The starting design was a 72-residue helical minibinder set against a ParE-like toxin domain-containing protein from Nitrospirillum amazonense. Every structure and outcome here was computed; none was measured.

Target: MQSRATKGFWRLYRQLPRNIRKSAKRAYVMWKMDPQYAALHFKRLNTKEPMYSIRVGLHYRALGLFEGDTIYWFWIGTHADYDTLIR

Starting design: MSEFLKKILENGNNASDVETLIEMEAMELMTEEEEEKFSKMNDEEQRKFMYEIFEREKKKNPGLMDEDLKLQ

Structure prediction before any mutation:
């Protein structure tokens, strides 16, 4: 599975606190090695679009959209914002 | 392709896996002074700055990210 990060994702990432950026990098590296690693909680969301979520530390999530052979990471933020976004 | 996906993809260049890892590593390697300067840059300046930091640190540590880059 290939991946890319959108410009919008990078803008959100750069605004994160430093400790959360470290957690996001760790999650990304682990996801590339083993997407099924249990602590990542990589899962398909119940949305019309083929959207996937991943945990970033305890309180953050990242969202990707699957198209072709590639997941496009397009969003990262708090789990509270995530709940509002996917409702 | 959904309208939602089209909107997401319209927002600019997409980084490859290798570029993503390099940029993340550069962000970890910045000093606090460099992060302050970085925060005032536009997107193109920020990307260039991240690669400059990575290249500087790669020269100091030629093994920097070798294991991470093998995952690609």
């Amino acid at each position: 599975m290939q991946s890319r990060a959108t410009k919008g994702f990078w803008r959100l990432y750069r605004q994160l606190p430093r400790n959360i950026r470290k957690s996001a990098k760790r999650a990304y590296v682990m996801w590339k090695m083993d997407p099924q690693y249990a602590a990542l909680h990589f899962k398909r969301l119940n949305t019309k679009e083929p959207m996937y979520s991943i945990r970033v530390g305890l309180h953050y999530r990242a969202l990707g959209l699957f198209e072709g052979d590639t997941i496009y990471w397009f969003w990262i933020g708090t789990h509270a914002d995530y709940d509002t976004l996917i409702r | 392709m959904s309208e939602f996906l089209k909107k997401i993809l319209e927002n600019g260049n997409n980084a490859s896996d290798v570029e993503t890892l390099i940029e993340m590593e550069a962000m970890e390697l910045m000093t606090e002074e460099e992060e302050e300067k970085f925060s005032k840059m536009n997107d193109e300046e920020q990307r260039k700055f991240m690669y400059e930091i990575f290249e500087r640190e790669k020269k100091k540590n030629p093994g920097l990210m070798d294991e991470d880059l093998k995952l690609q």

The binder's first helix laid F4, L5, I8 and L9 over a hydrophobic patch around target L65, Y72 and F74. Its second helix crossed target W10, Y13 and Y28, with binder M24 in the middle. Around these patches, acidic side chains paired with the target's lysines and arginines. Each step began from the best design so far, the parent sequence.

## Step 1: T20Y/E28Y

Binder T20 rested against target W10 and Y28, while binder E28 touched target K22 and formed a salt bridge with K25. With tyrosine at both positions, predicted affinity was lower. The variant could not be placed reliably; crowding or the lost charge could be responsible.

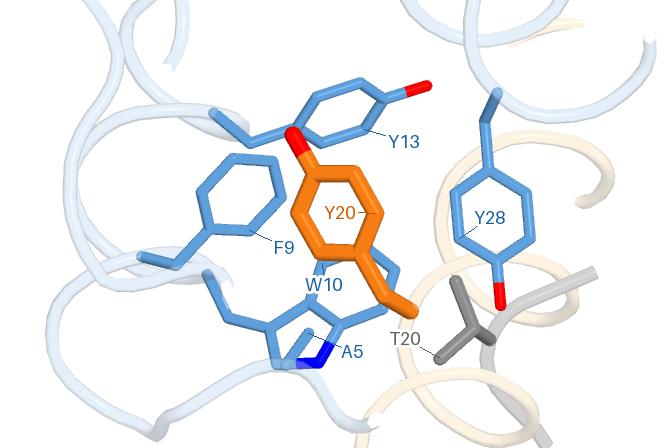
T20Y overlaid on the parent's pose near target W10 and Y28, with the old side chain gray, the new one orange and target residues blue. Here and below, any dashes link polar atoms that lie close in one sampled model; the text counts only contacts that most of the models share.

## Step 2: L5V/N11H/E25Q

Binder L5 touched target L65 and E67, binder N11 had no steady partner, and binder E25 paired with target K25. The three changes left predicted affinity about level and were not kept. V5 met target E49 and L65, H11 grazed target K7, and Q25 hydrogen-bonded to target K25, perhaps standing in for the salt bridge.

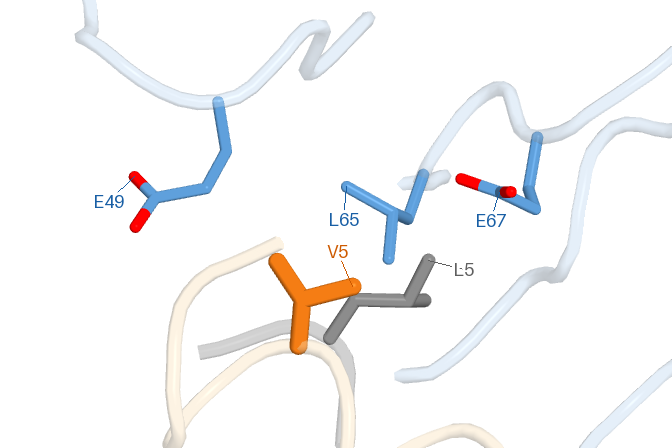
L5V beside target E49, L65 and E67.

## Step 3: D43L

In the binder's fourth helix, D43 formed salt bridges with target K7, R11 and R14. Leucine lowered predicted affinity, and no dependable binding mode emerged. This positive cluster probably needs a negative partner, which leucine cannot supply.

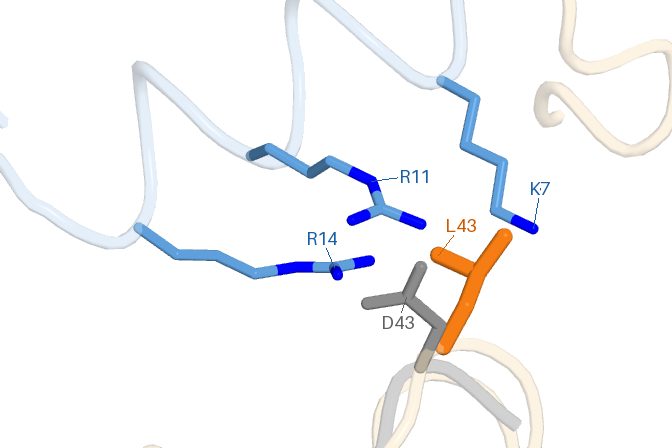
D43L overlaid on the parent's pose, facing target K7, R11 and R14.

## Step 4: M24F/E28L/M30L

Binder M24 nestled among target W10, Y13, K25 and Y28, E28 paired with target K25, and M30 brushed target R18. Predicted affinity came out lower. The variant's placement was uncertain, and the cost cannot be assigned to any one change.

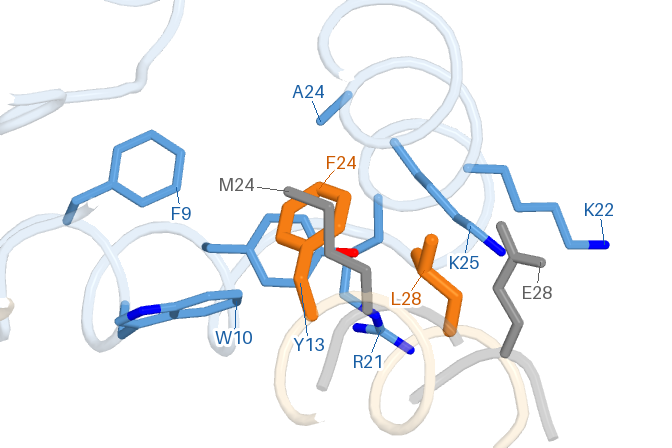
M24F and E28L overlaid on the parent's pose near target W10, Y13, K22 and K25.

## Step 5: M24A

Here binder M24 alone was shortened, within its cradle of target aromatic rings. The result was lower predicted affinity, with no trustworthy arrangement of the complex. Alanine likely left empty the space that flexible methionine had filled.

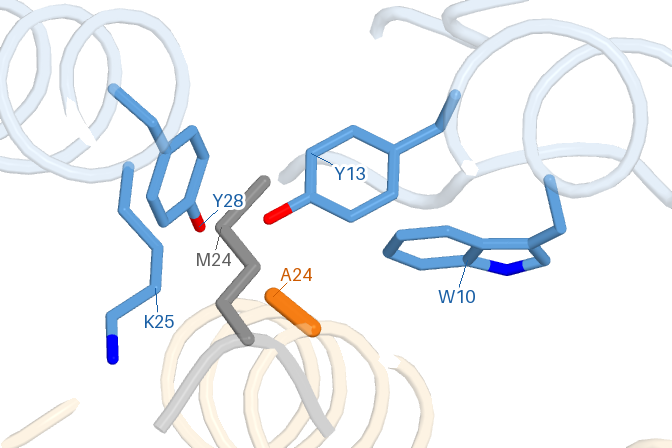
M24A among target W10, Y13, K25 and Y28.

## Step 6: T20F

Phenylalanine replaced binder T20 against target W10 and Y28. Predicted affinity hardly moved, so the starting design remained the parent sequence. The ring additionally reached target S3, A5 and W73, but the binder shifted, and its first helix lost contacts with target L65, Y72 and F74. The gains and losses may have cancelled.

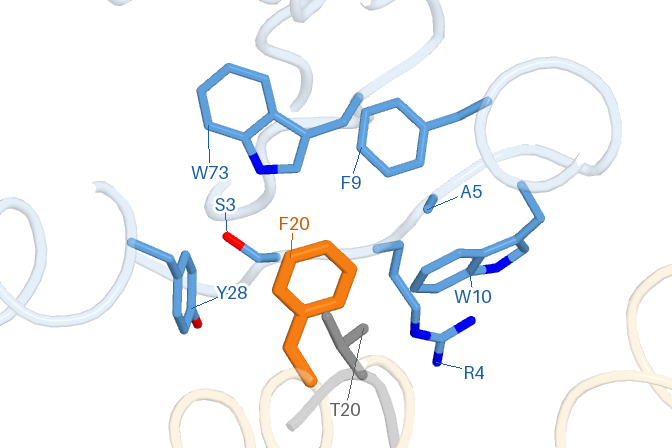
T20F with target S3, A5, W10, Y28 and W73.

## Step 7: N13E

N13, in the loop between the binder's first two helices, only skimmed target A5, T6 and K7. Glutamate gave higher predicted affinity and entered the parent sequence. E13 merely grazed target K7, so direct contacts do not explain the gain. Longer-range attraction to the positive surface is one possibility.

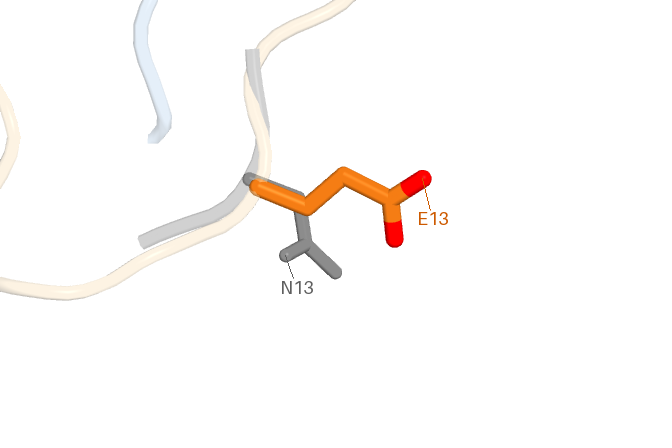
N13E, with no target residue near enough to be drawn.

## Step 8: L5W/E13M/E25K

Binder L5 lay against target L65, E67 and Y72, E13 sat near target K7, and E25 paired with target K25. Predicted affinity was far lower after these changes, and the complex could not be modelled with confidence. Tryptophan's bulk, the loss of negative charge and a lysine facing a lysine are all plausible causes.

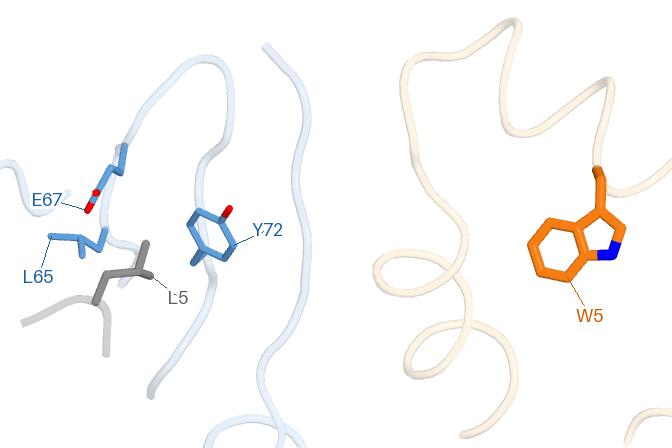
L5W overlaid on the parent's pose beside target L65, E67 and Y72.

## Step 9: A15S

The backbone of binder loop residue A15 hydrogen-bonded to that of target A5. Serine made predicted affinity far higher and was carried forward. S15 kept the backbone bond while both touching and hydrogen-bonding to target W10. Nearby, binder D17 gained hydrogen bonds with target S3 and Y28. The small added hydroxyl probably helped seat the loop and the start of the second helix.

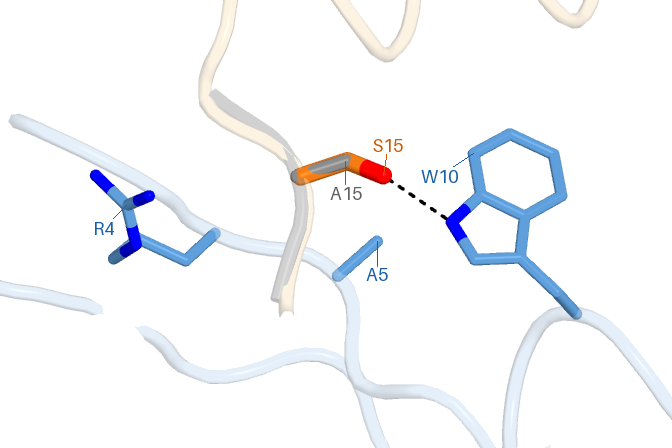
A15S beside target R4, A5 and W10.

## Step 10: N14S/F38Q

Binder N14 hydrogen-bonded to target R4, and F38, in the binder's third helix, leaned on target R14. Together the changes raised predicted affinity, and both joined the parent sequence. S14 kept its hold on target R4 and added a backbone hydrogen bond, while Q38 scarcely reached target R14. The extra bond may have helped, though neither change was tested alone.

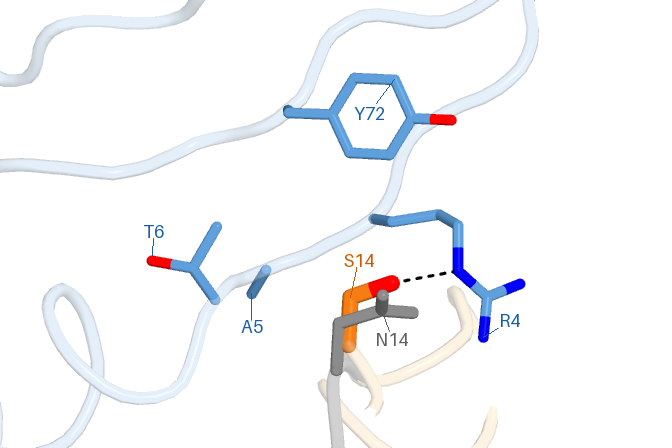
N14S near target R4, A5, T6 and Y72.

## Step 11: M27E/E28D

Binder M27 lay across target W10, Y13, R14 and R21, while its neighbour E28 contacted target R18, K22 and K25. This pair had lower predicted affinity. New salt bridges joined E27 to target R21 and D28 to target K22, but position 27 lost target W10 and R14. Charge pairing may have been a poor substitute for methionine's nonpolar surface.

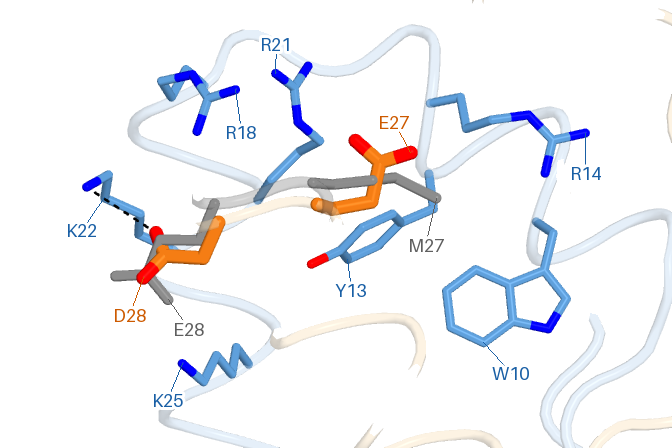
M27E and E28D with target W10, Y13, R21, K22 and K25.

## Step 12: N11D/M27E

Binder M27, against target W10, Y13, R14 and R21, again became glutamate, now alongside a change at the unengaged binder N11. Predicted affinity dropped sharply. D11 formed a salt bridge with target R11, but binder E10 lost its own to that arginine, and E27 again missed target W10. Both M27E variants point toward keeping methionine, although neither isolates it.

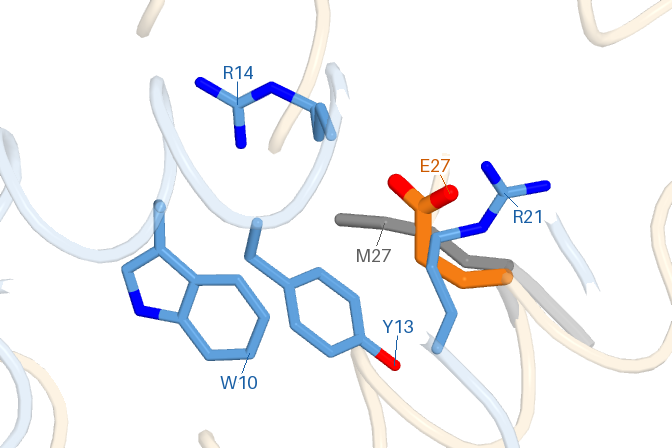
M27E among target W10, Y13, R14 and R21.

## Step 13: I8L

In the binder's first helix, I8 touched target T6, L65 and F74. With leucine, predicted affinity was essentially unchanged, and isoleucine stayed. L8 lost target T6 but retained L65 and F74, suggesting that either hydrophobic shape can serve.

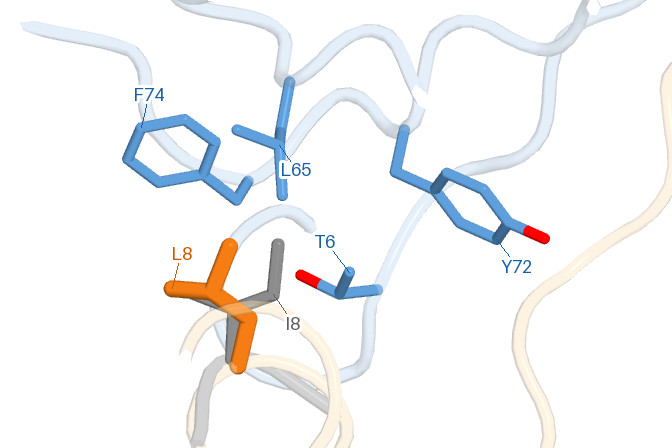
I8L beside target T6, L65, Y72 and F74.

## Step 14: S2I/Q72L

Binder S2 hydrogen-bonded to target E67 through both backbone and side chain; at the binder's other end, Q72 brushed target Y28 and K32. Predicted affinity fell. L72 settled against target K32, but I2 made no lasting contact, so the missing hydrogen bonds are a plausible cause.

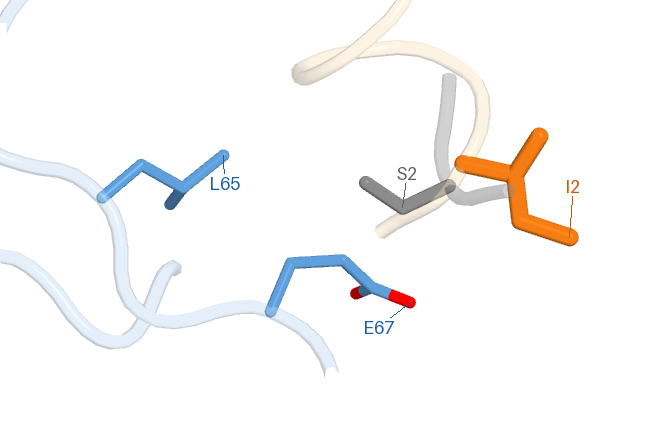
S2I near target L65 and E67.

## Step 15: G12A/S14P/E35W

Binder G12 lightly touched target K7, S14 hydrogen-bonded to target R4, and E35 formed salt bridges with target R18 and R21. Predicted affinity was higher, and all three changes were kept. A12 rested on target K7, P14 on target R4 and Y72, and W35 on target R21. Alanine and proline may have stiffened the loop, and tryptophan offers arginine a broad aromatic face, but their contributions cannot be separated.

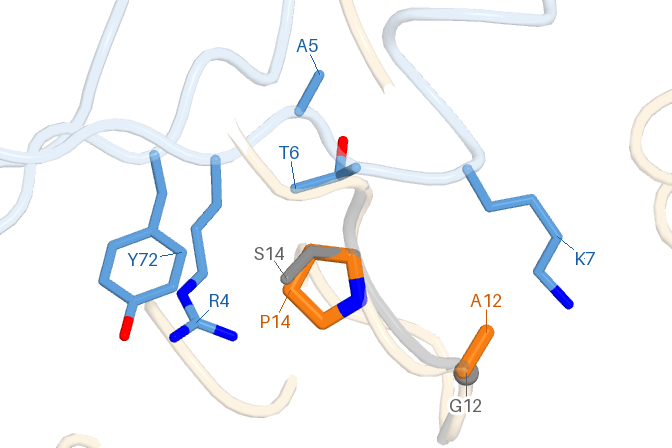
S14P and G12A with target R4, K7 and Y72.

## Step 16: I8L

The leucine change was repeated in the new parent sequence, where binder I8 still met target T6, L65 and F74. Predicted affinity again held about steady, and the change was dropped. As before, L8 kept only target L65 and F74, which was apparently enough.

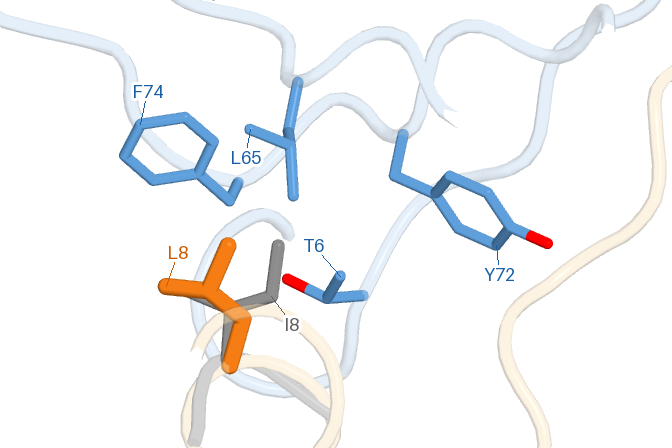
I8L near target T6, L65, Y72 and F74.

## What this target wants

The best design came from step 15 and carried G12A/N13E/N14P/A15S/E35W/F38Q. Its predicted affinity was far higher than the starting design's, with a confidently modelled interface.

Final design: MSEFLKKILENAEPSSDVETLIEMEAMELMTEEEWEKQSKMNDEEQRKFMYEIFEREKKKNPGLMDEDLKLQ

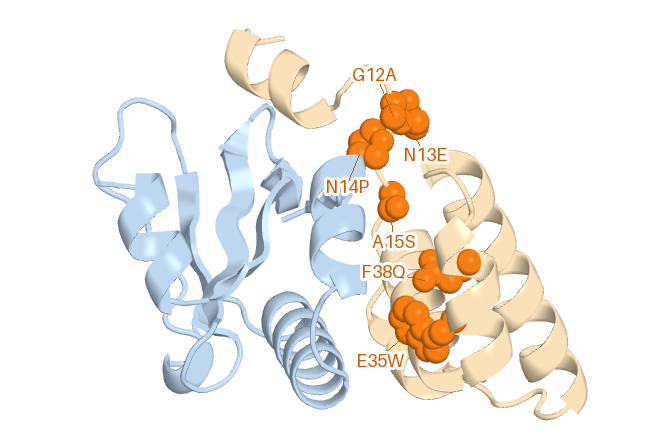
The whole final complex, with the target pale blue, the binder pale orange and side chains that differ from the start as orange spheres.

The predictions favor two hydrophobic anchors. Binder F4, L5, I8 and L9 covered the patch around target L65, Y72 and F74, with leucine tolerated at position 8. Binder T20, L21, M24 and M27 covered target W10, Y13 and Y28, where flexible methionine appeared well suited to positions 24 and 27.

Between the anchors, they favor serine at binder position 15, bonded to target A5 and W10, and glutamate at 13. Alanine at 12, proline at 14, tryptophan at 35 and glutamine at 38 have support only in combinations. Around the edges, the modelled interface calls for polar partners: binder D43 facing target R11 and R14, acidic binder residues 17, 25 and 28 facing other positive side chains, and binder S2 bonding to target E67.

The predictions argue against shrinking binder M24 or making D43 hydrophobic and, less directly, against an acid at 27 or a lysine at 25. Even on this positive surface, new salt bridges did not raise predicted affinity when hydrophobic contact was lost along with them.